# An antibody Fv against bacterial translation initiation factor IF-1

The target was bacterial translation initiation factor IF-1: MADTEKLKMLGKIVEVLQGGNFRVQLENGITIMSHVSGKMRVNKINILPGDTVDVELSPYDLTRGRITYRHRDN

The starting Fv, numbered sequentially along each chain, was: VH: QVQLVQSGAEVKKPGASVKVSCKASGYTLTHHHMHWVRQAPGQGLEWMGRIIPGLDVTKYAPRLQDRVTMTRDTSTSTVYMELSSLRSEDTAVYYCARPDLMSLDYWGQGTTVTVSS VL: DVVMTQSPLSLPVTLGQPASISCKSSQSLLDEGGMILLNWFQQRPGQSPRRLIYWASTRASGVPDRFSGSGSGTDFTLKISRVEAEDVGVYYCMQSLQEPYTFGQGTRLEIK

Folding the sequences together gives this model.
Amino acid sequence: MADTEKLKMLGKIVEVLQGGNFRVQLENGITIMSHVSGKMRVNKINILPGDTVDVELSPYDLTRGRITYRHRDN
Amino acid sequence: QVQLVQSGAEVKKPGASVKVSCKASGYTLTHHHMHWVRQAPGQGLEWMGRIIPGLDVTKYAPRLQDRVTMTRDTSTSTVYMELSSLRSEDTAVYYCARPDLMSLDYWGQGTTVTVSS
Amino acid sequence: DVVMTQSPLSLPVTLGQPASISCKSSQSLLDEGGMILLNWFQQRPGQSPRRLIYWASTRASGVPDRFSGSGSGTDFTLKISRVEAEDVGVYYCMQSLQEPYTFGQGTRLEIK
């Protein structure tokens, strides 16, 4: 069983950066750099400032995140 | 404007401890991590560790792990670095630095710690 | 730990001339998100370090455009197109791919 726990948090896009990277403010107020998942890139999901996203963090590396979903109410 | 203001210079004997403060203004302390970097006289820069003030979670450089403690007081927007069992080679300027975009975008003014017998 | 090696360690330059500083890492600094996590800092005499470049080539806000960064993988360069008197100081590269963050030894730039 793969028991690696990943933190999943809501975040809001603050700034679009280059190369599919974003400045994201997490629901706890922390601002981090995040990149989009390969699945979202392949599906051409457009992400803009103000969008609400799901962010996946490793419990062993909280300095970076991976965006896995964009919420439809954007 | 973001500012990181550190406590004043310290002179210590070997075996003592020192606690350096870093007061953050111009942003909410819990919204960013905080790193500590030191510089011995005439030498380069050494990363000591970081604290995540919003979570009170720390990570330290392995060389210092047994002697360094980082804490915070969110009510005063201040982080602290304490180094124990001081040796002469701990003589350095100690900096706090705020990370952003996987870099260190703002640095405190530095705190000189002198360890001498 | 990622070892960062700078050259030269001392760099005397004539005012108005270009300067180039090399930084080499013991492993690739490309992260999963496609960014190269290499940083350059300037430390003027008696001052704290100041960020110049992040992501290998992105100039930090307020940094003059005479500073540029380049490189990939393990080989990186900081260039100053025209050295000014205010550029005197020590320049450090730093990797932020993994903790502990590690710095090059520093390059002291002086006006001859």

All structures and binding outcomes here were predicted from computer models of the complex, and none was measured.

## The VH CDR-H1 loop and VL CDR-L2

The first candidate, VH H33D, was predicted to diminish binding severely. The histidine had rested against target T63, and with aspartate there the Fv could no longer be placed on the target with confidence. Since target I30 and L62 lay nearby, the likely trouble was a short, charged side chain in a rather apolar spot, where it would shed water with little compensation. The starting design remained the parent sequence.

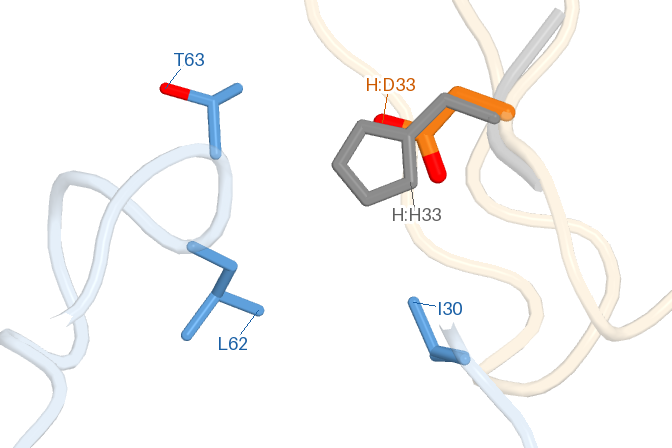
VH H33D laid onto the earlier pose near target I30, L62 and T63, with the old side chain in gray, the new one in orange and target residues in blue. Here and below, any dashes link polar atoms that lie close in one sampled model; only those that persist from model to model count as bonds in the text.

With VL T58N, predicted affinity rose. The threonine in CDR-L2 had formed a hydrogen bond to target Q18, and asparagine kept the same partner. An amide reaches a little farther than a hydroxyl and offers separate donor and acceptor groups, so it may have met the glutamine at a better angle. The contacts alone did not explain the gain, particularly as VH L101 lost its packing against target R23. The mutation was carried into the parent sequence.

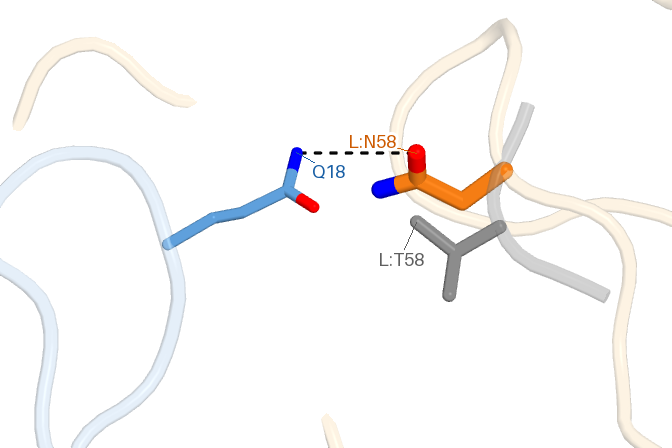
VL T58N beside target Q18.

Back in CDR-H1, VH H32F was computed to be unfavorable and was dropped. Both rings lay against target T31, so no lost contact accounted for the result. Perhaps the larger, wholly apolar phenyl ring sat less comfortably in the loop or beside the threonine hydroxyl.

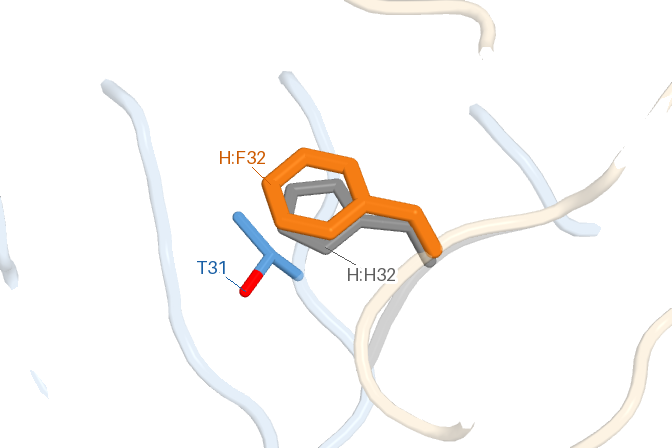
VH H32F with target T31.

## The VL loops around target H35 and R64

The modelled interaction got weaker with VL G33N. This CDR-L1 glycine had only grazed target G19, N21 and H35. Asparagine settled against H35, but its neighbor VL E32 lost contact with that same histidine, so one contact was traded for another. Glycine may also have allowed a loop shape that a residue with a side chain held less easily. The parent sequence kept it.

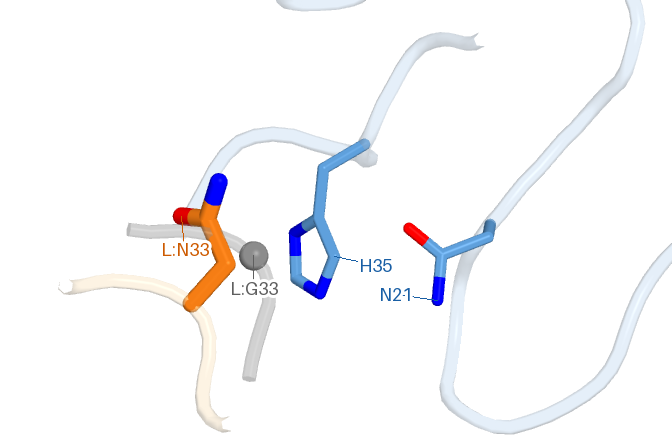
VL G33N near target N21 and H35.

VL D31Y, in the same loop, was predicted to destabilize the complex. The aspartate had made a salt bridge with target R64, whereas tyrosine merely leaned on the arginine. Hydrogen bonds appeared between VL E32 and target H35 and between the VL S96 backbone and R64, while VH M102 lost its contact with target T63. The new bonds apparently did not repay the loss of the charge pair and that packing, and the candidate was set aside.

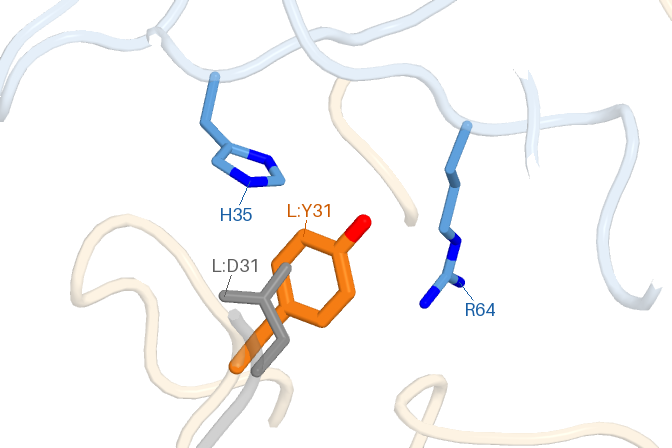
VL D31Y with target H35 and R64.

Predicted affinity fell steeply when the charge at that position was reversed by VL D31R. The salt bridge to target R64 was no longer possible, and the model found no reliable arrangement of the complex. Repulsion between two arginines was the natural inference. Together, the two mutations suggested that this site preferred a negative charge, did less well with a neutral ring and tolerated a positive charge least. The aspartate stayed.

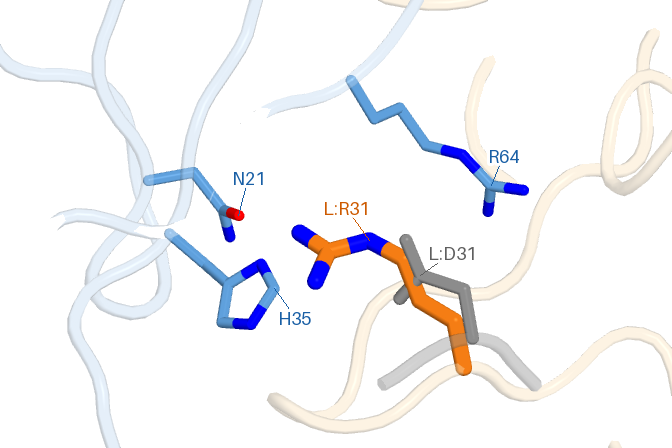
VL D31R superimposed on the earlier pose, with target N21, H35 and R64.

In CDR-L3, VL L97I left predicted affinity essentially unchanged. Leucine and isoleucine each made a hydrogen bond to target R64 through the backbone, which probably explained why exchanging one aliphatic side chain for its isomer mattered so little. The parent sequence retained leucine.

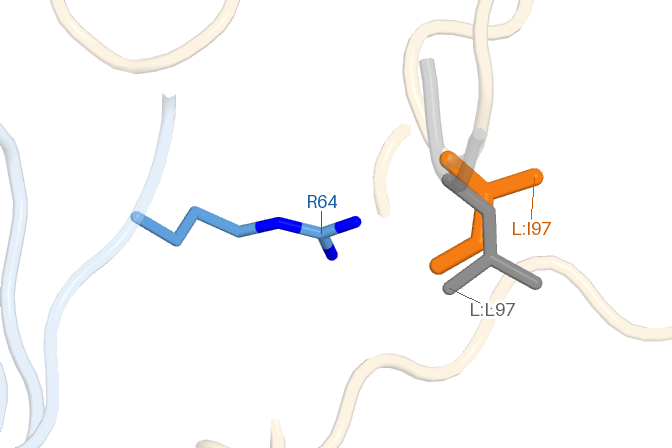
VL L97I beside target R64.

## The VH loops across the target's strands and its L62–T63 loop

VH H32N made no appreciable difference to the modelled interaction and was not adopted. The histidine had packed against target T31, while asparagine made no lasting contact with the target, so that packing looked dispensable. Phenylalanine had kept the contact and still fared worse, which suggested that modest size or polarity mattered more here than touching T31.

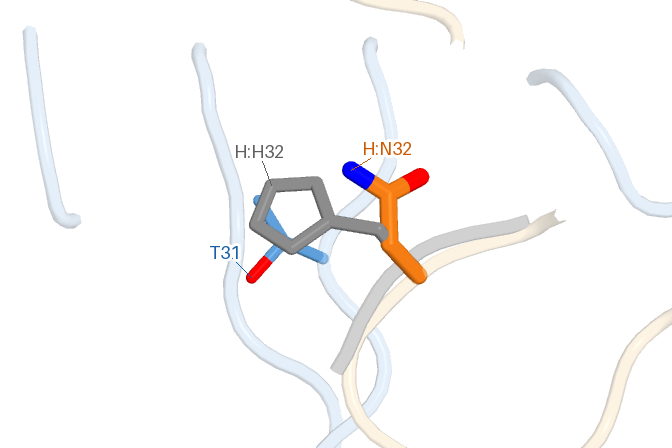
VH H32N with target T31.

Trimming a CDR-H3 side chain with VL and the other loops untouched, in VH L101A, was predicted to destabilize the complex greatly. In the parent sequence this leucine lay against target L17, and the alanine candidate had no dependable binding mode. A leucine pair buries a good deal of apolar surface, and a lone methyl group presumably could not span the gap to the target strand. Leucine was kept.

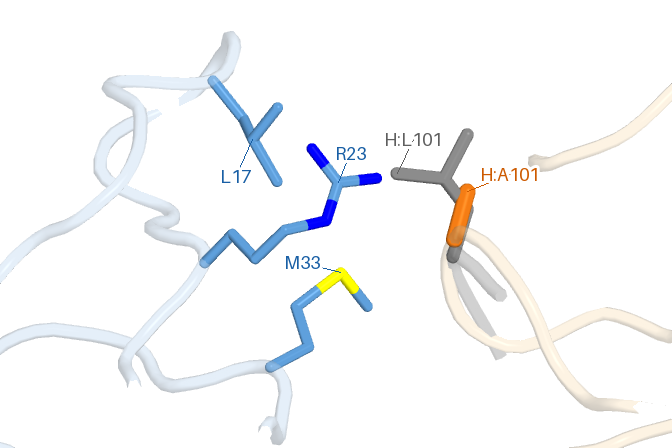
VH L101A laid onto the earlier pose, with target L17, R23 and M33.

The CDR-H2 mutation VH I52Y was computed to be highly unfavorable. Isoleucine had made an aliphatic contact with target L62, and with tyrosine the placement of the Fv became uncertain. The long, rigid ring and its hydroxyl may not have fitted a space near target I30 and L62 that suited a compact, branched side chain. The parent sequence was unchanged.

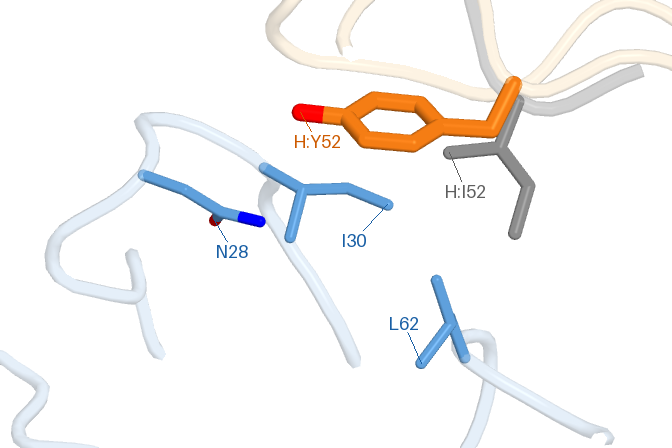
VH I52Y near target N28, I30 and L62.

VH P99L, in CDR-H3, was predicted to boost binding. Proline had made no persistent contact with the target, and leucine only brushed target T63, which seemed too little to explain the gain. Two residues along, however, VH L101 recovered its packing against target R23. Proline restricts the backbone, so replacing it may have let the loop present its other side chains better. This candidate became the parent sequence, now carrying VH P99L alongside VL T58N.

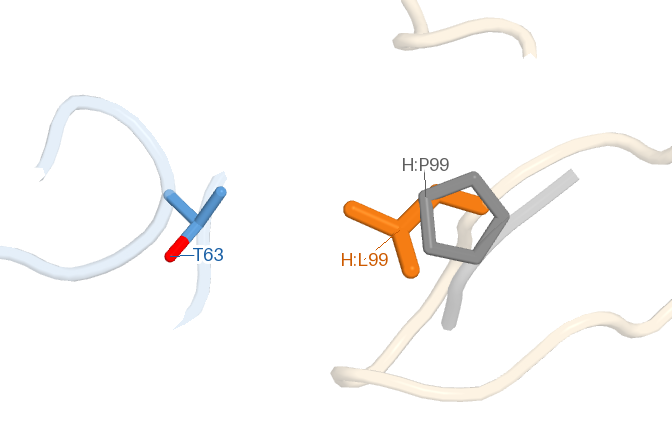
VH P99L beside target T63.

Predicted affinity fell with VH T30Y, at the rim of the interface in CDR-H1. Threonine had made only glancing contact with target I30, and the much larger tyrosine did no more than skim G29 and I30. The ring thus gained no substantial packing, although the contacts did not show why it was a liability. It was not carried forward.

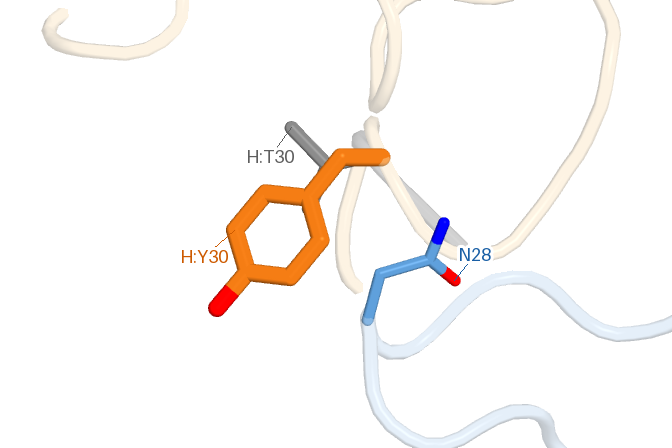
VH T30Y near target N28.

## The patches around target L17 and I30

The modelled interaction became far weaker with VL M35Y. This CDR-L1 methionine had nestled against target Q18, N21 and M33, whereas the tyrosine candidate could not be positioned with any certainty. Methionine is slim and flexible enough to follow an uneven surface, and a flat, bulky ring probably could not adapt in the same way. Methionine remained in the parent sequence.

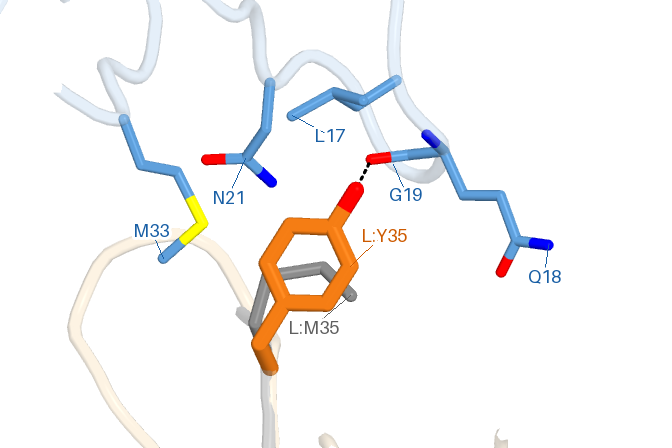
VL M35Y among target L17, Q18, G19, N21 and M33.

VH H33F was predicted to stabilize the complex. Histidine had packed against target T63 alone, and phenylalanine preserved that contact while also reaching L62. This agreed with the earlier result for aspartate: the site seemed to reward a ring with more apolar surface and to reject a small, charged group. The same substitution had been unfavorable next door at VH 32, where the ring faced target T31 and gained no partner. VH H33F joined the parent sequence.

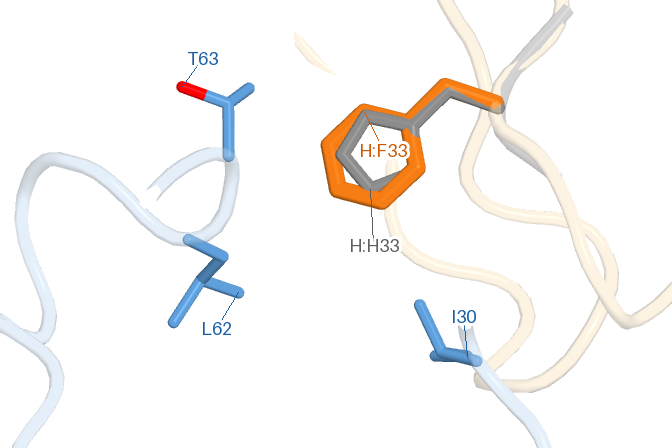
VH H33F with target I30, L62 and T63.

VH T30R was predicted to diminish binding. Arginine, like the threonine in this parent sequence, only grazed target G29 and I30, and new packing between VH I52 and target I30 did not rescue the candidate. Again the contacts gave no clear cause. As both tyrosine and arginine had lost ground here, a small residue may simply have suited this part of the loop, and threonine stayed.

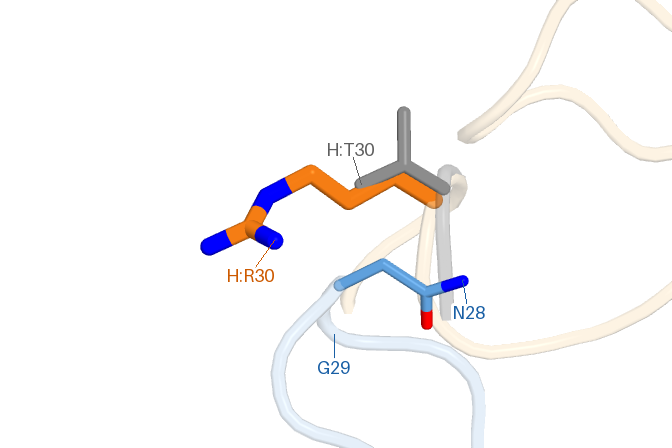
VH T30R near target N28 and G29.

With VH L101K, predicted affinity fell sharply, and the mutation was rejected. The leucine had by now been resting on both target L17 and R23, and lysine left no convincing model of the complex. Lysine has the length that alanine lacked, but it would bring a positive charge up to an apolar leucine and a like-charged arginine. The two mutations together implied a need for both bulk and hydrophobic character.

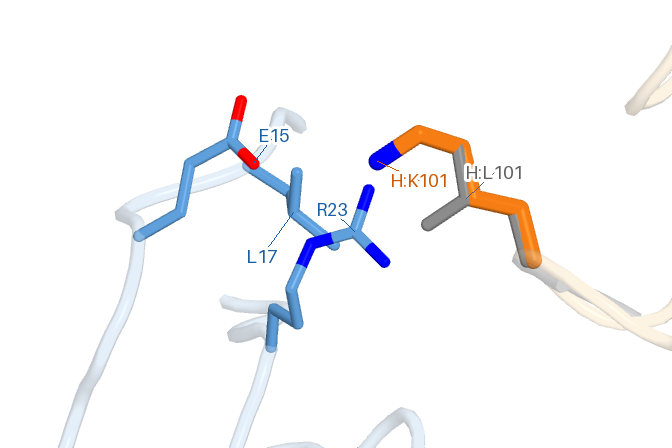
VH L101K superimposed on the earlier pose, with target E15, L17 and R23.

## The interface as a whole

The best design combined VH H33F/P99L with VL T58N: VH: QVQLVQSGAEVKKPGASVKVSCKASGYTLTHHFMHWVRQAPGQGLEWMGRIIPGLDVTKYAPRLQDRVTMTRDTSTSTVYMELSSLRSEDTAVYYCARLDLMSLDYWGQGTTVTVSS VL: DVVMTQSPLSLPVTLGQPASISCKSSQSLLDEGGMILLNWFQQRPGQSPRRLIYWASNRASGVPDRFSGSGSGTDFTLKISRVEAEDVGVYYCMQSLQEPYTFGQGTRLEIK

Its predicted binding was far stronger than that of the starting Fv, although the interface was modelled with only moderate confidence.

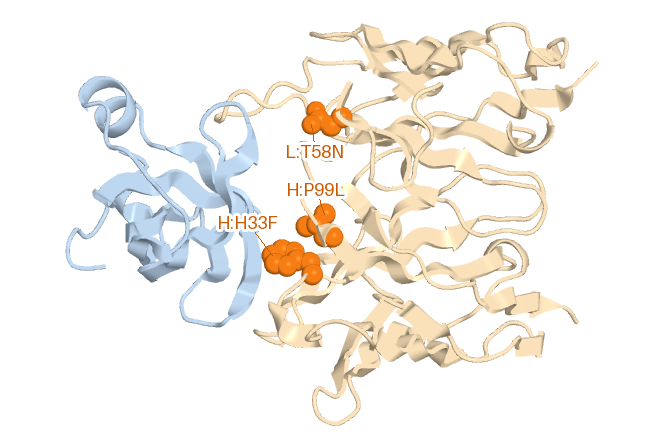
The whole final complex, with the target in pale blue, the binder in pale orange and the side chains that differ from the start as orange spheres.

The predictions favored a binder that covered two apolar patches on IF-1 with closely fitted side chains. Around target I30, L62 and T63, that meant a phenyl ring at VH 33 and a compact aliphatic residue at VH 52, with VH L55 lying against I30. Around target L17 and M33, it meant leucine at VH 101, accompanied by VL W55 and VH M102, and a flexible methionine at VL 35 against nearby target Q18 and N21. Leucine was preferred to proline at VH 99, possibly through its effect on the shape of CDR-H3.

Among the polar contacts, the favored design met the target's arginines with acids, pairing VL D31 with R64 and VH D100 with R23. It offered target Q18 an amide at VL 58, while VH H31 formed a hydrogen bond to target Q25 and a backbone-to-backbone one with target T31. VH H31, L55, D100 and M102 and VL W55 were never mutated, so their importance was inferred from modelled contacts alone.

The predictions argued against an acid at VH 33, a shortened or positive side chain at VH 101, and loss of the negative charge at VL 31. They also disfavored tyrosine at VH 52 or VL 35, and added bulk at VH 30, VH 32 or VL 33. Of the aromatic substitutions tried, they favored only the one that replaced an existing ring and extended its contact onto an apolar target residue.